Q: What surface does this minibinder cover on its target, a universal stress protein from Kangiellaceae?

Target: MGSYKQVLVALDLRKEGEAIIQKAQNILAKGGDLHLVHVAEPIEAGLWAGAPFGAVIVNTDDIEQEAIKAKTKRINDFAKKHGVADDHCHIKIGKPSREIKKYAEEQNCDVIVIGTHGQHGWELLLGSTANGVLHGAPCDVLCVQMRNPKE

Starting binder: LQEKIIEQFKDNPKEYALFFERLIKYYGYIDVFEIFPSEKIIDLMLKNFSEENKKEFEKEYEKYKAQ

Co-folded model of the target and the binder:
């Protein structure tokens, strides 16, 4: 039985997210709420400037809309599997660490649960999102070790 | 989005192949497969990607389909 009443899980929507959600469930108080958020970074205009591609006629907004649709389907699949309410699952567009902390503050979350990155003991590094969330966090942060089972 | 892209890809195979190679670099394989699920677009990518990118693309697509 956990003690946190409003738990925010920040997901990159990969299979490893199952472990992160499970850890969040373990710390959630009876009657508490679980929130899922994924932050998609916007397409930078310089990446798609038309000259390198010649005749390619694609609106980057249309690509982003399709990416959001695909990501929405994936986050809803996670929510359904783990019993998270639809109105507690969100796709945000922006800088990941900023949007995660903003959501936690707005919803009065008392913990942010996020995965870390690590390949080997000598390459054990926090991802840029996890590192950014820790700086100026509005609440507790639980970092779930995703790689390097040999710590 | 799919139908318009299929026609345009067929008309401009080199330019669209470069575009999709760049999009994969930005979003990754899984996201691109979900954004563009059409087998026709997948086949056009396989036909027109560079040989190095074809091999990697085909491997990743087989992994995606096996899920």
């Amino acid at each position: 039985m956990g003690s946190y009443k409003q738990v925010l899980v920040a997901l990159d929507l990969r299979k490893e997210g199952e472990a992160i959600i499970q850890k969040a469930q373990n710390i959630l108080a009876k009657g508490g709420d679980l929130h899922l958020v994924h932050v998609a970074e916007p397409i930078e205009a310089g990446l798609w400037a038309g000259a390198p591609f010649g005749a390619v006629i694609v609106n980057t907004d249309d690509i982003e809309q399709e990416a959001i649709k695909a990501k929405t389907k994936r986050i809803n699949d996670f929510a359904k599997k783990h019993g998270v309410a639809d109105d507690h699952c969100h796709i945000k567009i922006g800088k990941p660490s900023r949007e995660i902390k903003k959501y936690a503050e707005e919803q009065n979350c008392d913990v942010i649960v996020i995965g870390t990155h690590g390949q080997h003991g000598w390459e054990l590094l926090l991802g840029s999102t996890a590192n950014g969330v820790l700086h100026g966090a509005p609440c507790d942060v639980l970092c779930v070790q995703m790689r390097n089972p040999k710590e | 989005l799919q139908e318009k892209i299929i026609e345009q890809f067929k008309d401009n195979p080199k330019e669209y192949a470069l575009f999709f190679e760049r999009l994969i670099k930005y979003y990754g394989y899984i996201d691109v497969f979900e954004i563009f699920p059409s087998e026709k677009i997948i086949d056009l990518m396989l036909k027109n990607f560079s040989e190095e990118n074809k091999k990697e693309f085909e491997k990743e697509y087989e992994k995606y389909k096996a899920q």

A: It covers a largely hydrophobic stretch of the target, including W48, F53 and V56, and a neighboring helix that presents I63, A67 and the positively charged K71 and R74. All structures and binding outcomes here are computed, not measured. Each variant is built on the best design so far, called the reference, and compared with it.

Q: Does N12->L/Y16->E in the binder improve, impair or maintain binding?

A: It likely impairs it severely. Binder loop residue N12 rests against target A55, while Y16, in helix 2, touches target V56 and hydrogen-bonds to the backbone of target I57. The variant cannot be placed reliably. Putting a charge beside a hydrophobic loop may be costly, but the two swaps aren't separated.

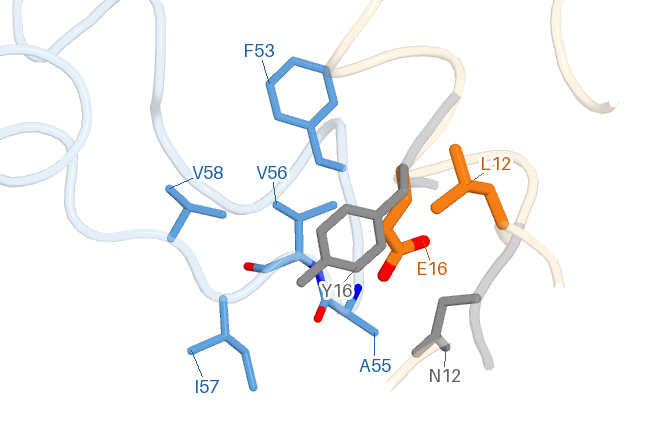
N12->L/Y16->E overlaid on the reference pose near target A55, V56 and I57, with old side chains gray, new ones orange and target residues blue. Throughout, dashed lines are the polar contacts of just the one model drawn; the description keeps to bonds found in a majority of the models.

Q: Is the interaction likely to be reinforced by F19->M/I35->Q?

A: No, it is likely to be badly undermined. F19, in binder helix 2, nestles among target W48, F53, V56 and V58, and I35, in helix 3, lies against target E66 and A67. No dependable pose emerges. Flexible methionine and polar glutamine could each loosen one of these patches.

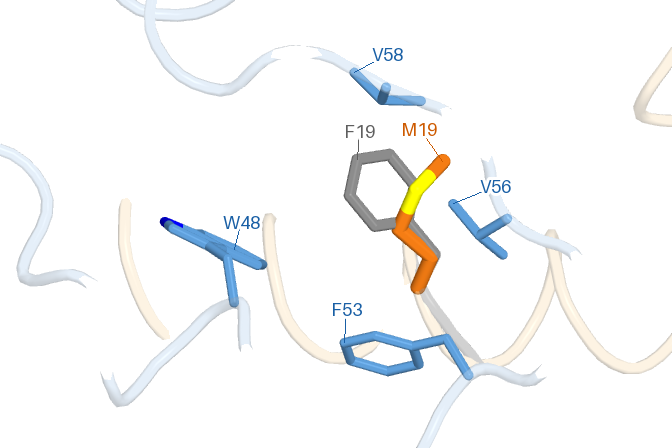
F19->M superimposed on the reference pose among target W48, F53, V56 and V58.

Q: Tell me what E34->V does to affinity.

A: It lowers predicted affinity. E34, in binder helix 3, lies along target R74 and forms a salt bridge with it. Valine cannot pair with that charge, a plausible cause, though the variant's own placement is uncertain.

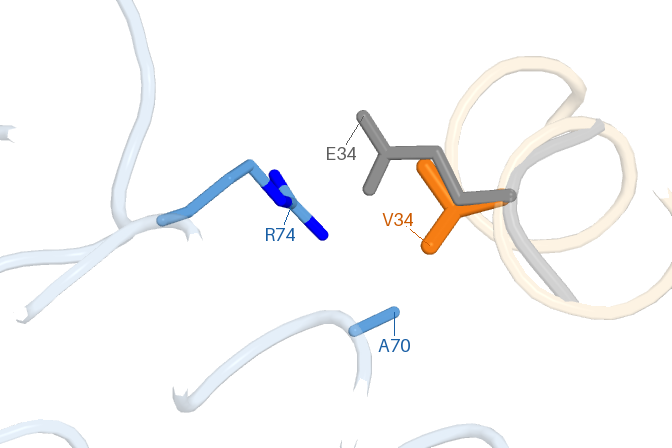
E34->V laid onto the reference pose beside target A70 and R74.

Q: Is F19->P/E34->D enhancing, neutral or detrimental for affinity?

A: Detrimental, by prediction, and no clear pose results. Proline removes the ring that meets target W48 and F53, and it tends to disrupt helices. Aspartate keeps the charge facing target R74 on a shorter arm. Chemistry makes proline the likelier culprit, but that is an inference.

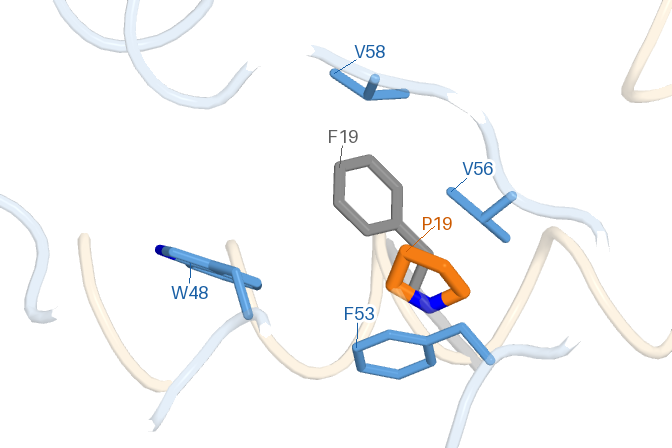
F19->P overlaid on the reference pose with target W48, F53, V56 and V58.

Q: Imagine a binder differing from the reference only by F19->L/D31->E. How would its affinity compare?

A: Lower affinity is expected. Leucine keeps binder position 19 hydrophobic, and glutamate keeps the charge of D31, which reaches from helix 3 to form salt bridges with target K71 and R74. Even so, the variant has no reliable placement, suggesting that shape or reach matters at one or both sites.

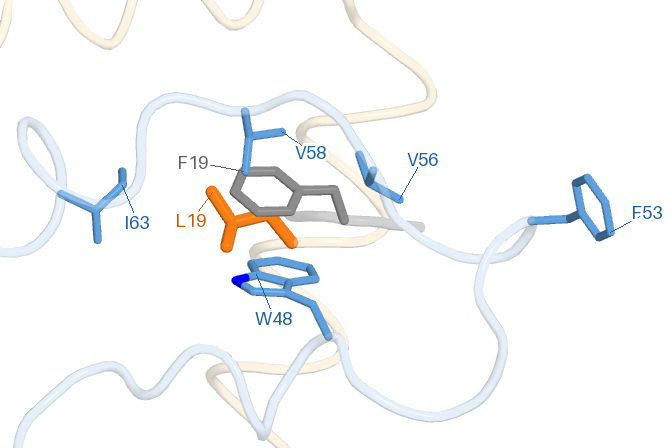
F19->L amid target W48, F53, V56, V58 and I63.

Q: Compared with the reference, does I35->V bind better?

A: No, predicted binding declines sharply. Valine is just one carbon smaller than the isoleucine lying against target E66 and A67, yet the binding arrangement becomes uncertain. With only one swap involved, this suggests that the spot needs a close fit.

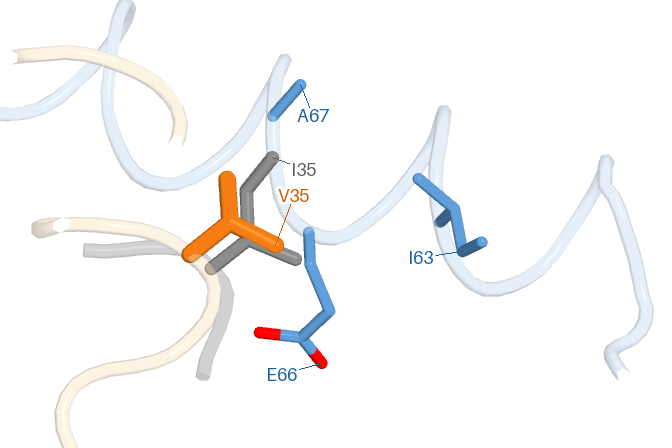
I35->V next to target I63, E66 and A67.

Q: Estimate how F19->E/L23->I affects binding.

A: It likely impairs it greatly. Both original residues reach from binder helix 2 to target W48, and the variant yields no trustworthy pose. Burying glutamate among nonpolar groups is probably unfavorable, and isoleucine's different branching may add to the cost.

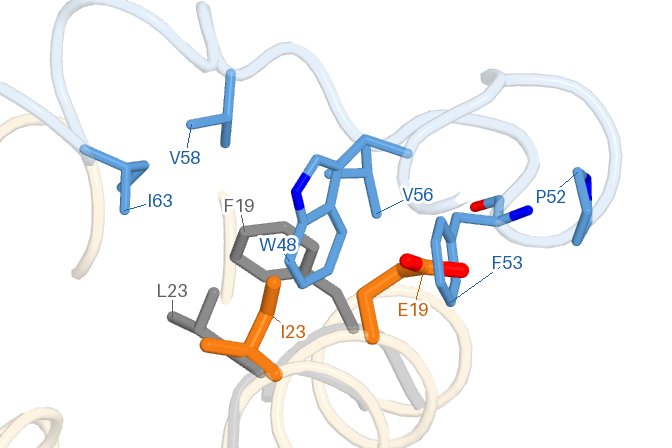
F19->E/L23->I set on the reference pose near target W48, F53, V58 and I63.

Q: Is Y27->A/F36->Q likely to strengthen the interaction?

A: No, it likely weakens it. Y27, in binder helix 2, covers target I43, I63 and A67, and binder loop residue F36 also meets that I63. The new contacts are unresolved, but trading two rings for a methyl group and an amide presumably strips away hydrophobic packing.

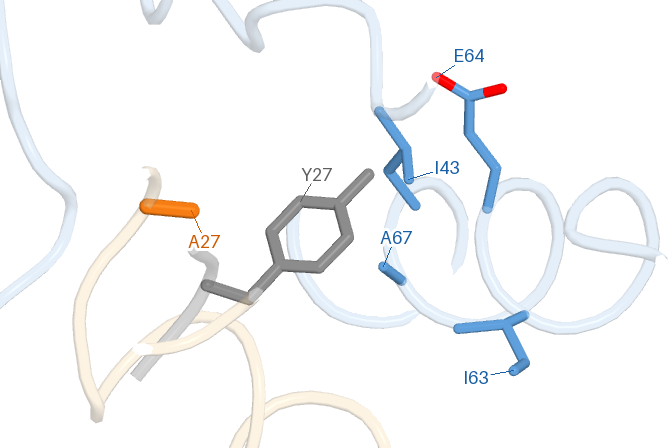
Y27->A facing target I43, I63, E64 and A67.

Q: What does R22->E/F57->L do to affinity?

A: It leaves computed affinity about the same. R22, in binder helix 2, hydrogen-bonds to the backbone of target L47 and leans on target W48 and F53, whereas glutamate only grazes W48. Binder position 57, in helix 5, has no lasting target contact with either side chain. The contacts don't explain why the loss is tolerated. Neither swap is kept.

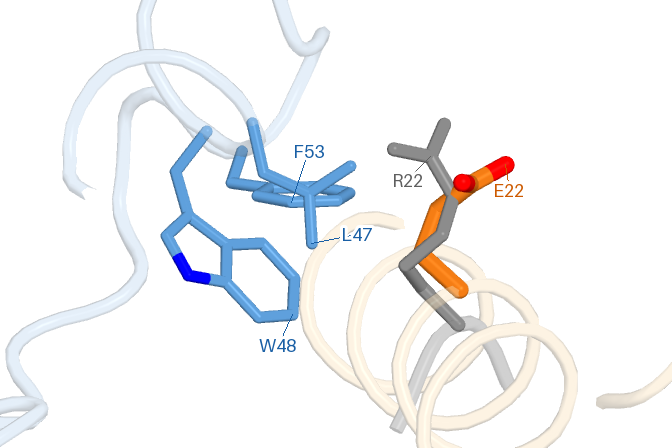
R22->E beside target L47, W48 and F53.

Q: How would you classify the effect of F19->Y/D31->A on affinity?

A: Strongly detrimental in the prediction, with no settled pose. Tyrosine adds a hydroxyl to a ring in the target's hydrophobic patch, and alanine gives up the salt bridges to target K71 and R74. Either could account for the drop.

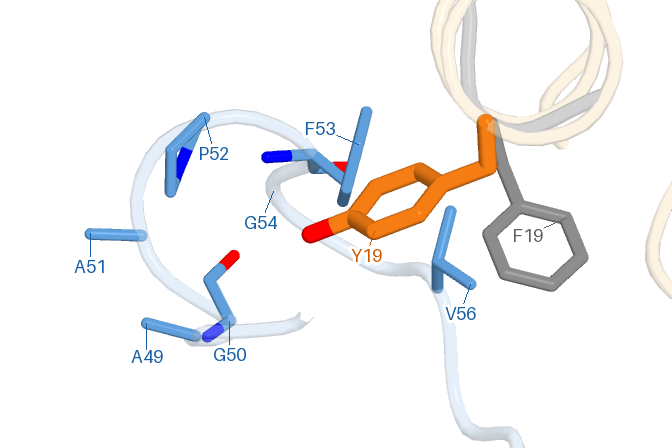
F19->Y overlaid on the reference pose near target A51, P52, F53 and V56.

Q: Suppose the only difference is I35->Y. How does affinity compare?

A: It is predicted to be lower than the reference's. A bulky ring replaces the isoleucine against target E66 and A67, and the binder's position becomes doubtful. Since smaller valine also loses, this site seems to prefer isoleucine's size and shape.

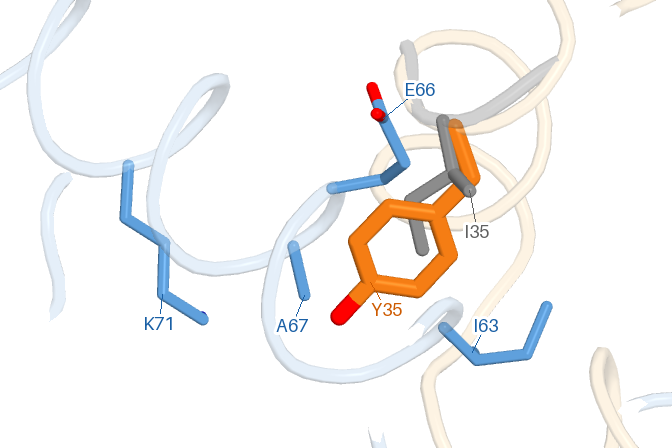
I35->Y laid onto the reference pose by target I63, E66, A67 and K71.

Q: Does the E15->K version improve on the reference's binding?

A: No, modelled binding declines. E15, in binder helix 2, touches target F53, and with lysine the complex is poorly defined. The swap reverses a charge, but E15 has no salt bridge to the target, so the contacts offer no clear explanation.

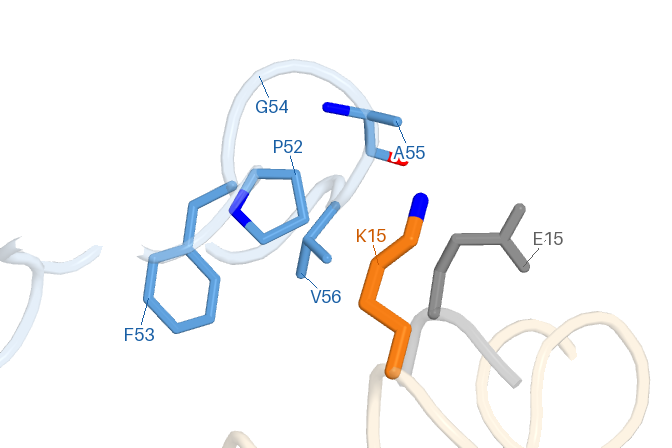
E15->K alongside the target loop from P52 to V56.

Q: Would you expect Y26->H/E34->D to improve, impair or maintain binding?

A: It likely improves it. Y26, in binder helix 2, touches target I43 and L47 and hydrogen-bonds to the backbone of target P42. Of these, the smaller histidine retains only L47. Binder D34 preserves the salt bridge to target R74 and now sits against target A70. The shorter acid may fit more snugly, though neither swap can take sole credit. Both enter the new reference.

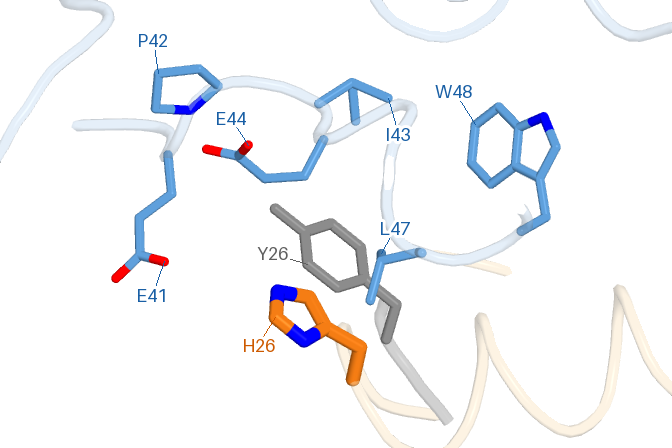
Y26->H near target E41, P42, I43 and L47.

Q: Is I30->Q likely to reinforce the interaction?

A: Yes, it likely does. I30, in binder helix 3, rests on target R14. Glutamine instead hydrogen-bonds to the backbone of target L13 and lies against target R74, while binder H26 gains contact with target I43. An amide appears to suit this polar spot, where it can bond to backbone as a hydrocarbon cannot. Q30 is carried forward.

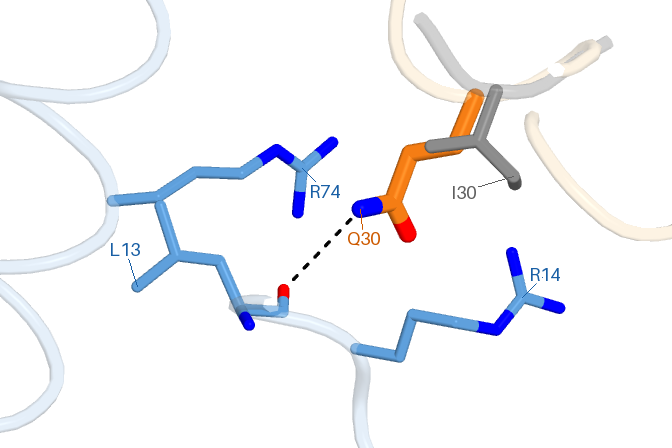
I30->Q with target L13, R14 and R74.

Q: Tell me how L1->M/F19->V changes affinity.

A: It raises predicted affinity. At the binder's N-terminus, L1 touches only target E66, while methionine also reaches target D62 and I63. Binder F19 meets target W48, F53, V56, V58 and I63 in this reference, and valine keeps W48, F53 and V58.

Elsewhere, binder N12 moves from target A55 to V56, binder E15 also meets that V56, and binder Y27 gains target I63. Binder Y16 loses its hydrogen bond to target I57. A compact valine may let its neighbors settle differently, or methionine's reach may supply the gain. Both swaps join the reference.

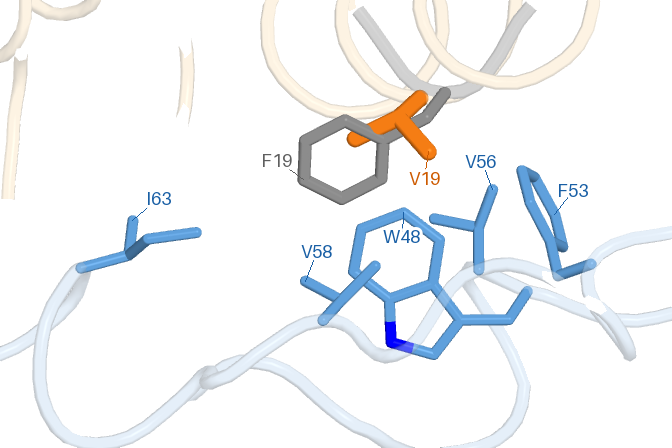
F19->V among target W48, F53, V56, V58 and I63.

Q: Classify L18->F/I35->V for affinity: enhancing, neutral or detrimental?

A: It is predicted to be highly detrimental. L18, in binder helix 2, touches target P52 and F53, whereas phenylalanine meets A51 and F53. Valine at binder position 35 keeps target A67 but loses E66. The pose shifts: binder Q2 reaches target E66, and binder K4 forms a salt bridge with target D62, but binder M1 leaves D62, and binder N12 and E15 leave target V56. The earlier loss with I35->V alone makes that swap a suspect, without clearing L18->F. Neither is kept.

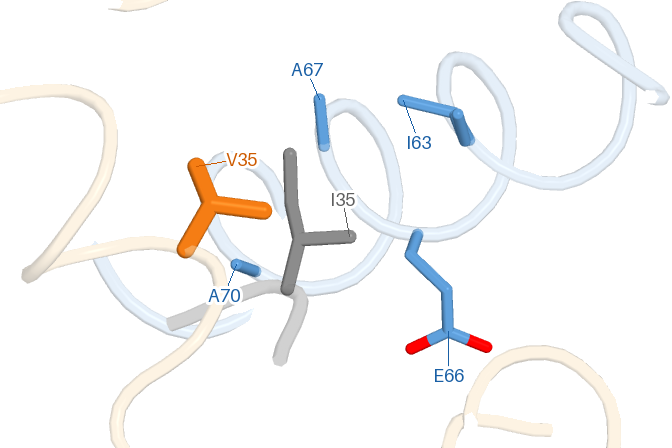
I35->V beside target I63, E66, A67 and A70.

Q: Which design is best overall?

A: The one carrying L1->M/F19->V/Y26->H/I30->Q/E34->D. It is predicted to bind far better than the start, and its interface is modelled with confidence.

Its sequence: MQEKIIEQFKDNPKEYALVFERLIKHYGYQDVFDIFPSEKIIDLMLKNFSEENKKEFEKEYEKYKAQ

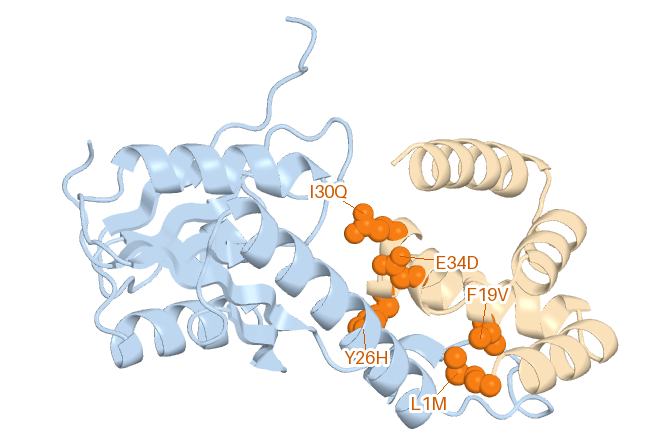
The whole final complex, with the target pale blue, the binder pale orange and side chains that differ from the start as orange spheres.

Q: What does this target want from a binder?

A: The predictions favor a hydrophobic center with polar partners around it. Binder L18, V19 and L23 cover the patch around target W48 and F53, while binder M1, Y27 and F36 gather around target I63. Binder position 35 favors isoleucine against target E66 and A67. Position 19 accepts compact, nonpolar valine, at least alongside M1, though no swap there is tested alone.

Among the polar contacts, the favored design has acids at binder positions 31 and 34, paired with target K71 and R74 respectively. Binder Q30, beneficial as a single swap, hydrogen-bonds to the backbone of target L13, and binder H26 to that of target E41. Binder R22 also bonds to the target backbone, but appears replaceable in the starting design.

The predictions argue against shrinking or enlarging binder I35, replacing the acid at 34 with a nonpolar group, or placing lysine at 15. Less directly, since the evidence comes from paired swaps, they discourage charge at binder positions 16 and 19, proline in helix 2, and removing the rings at 27 and 36 together.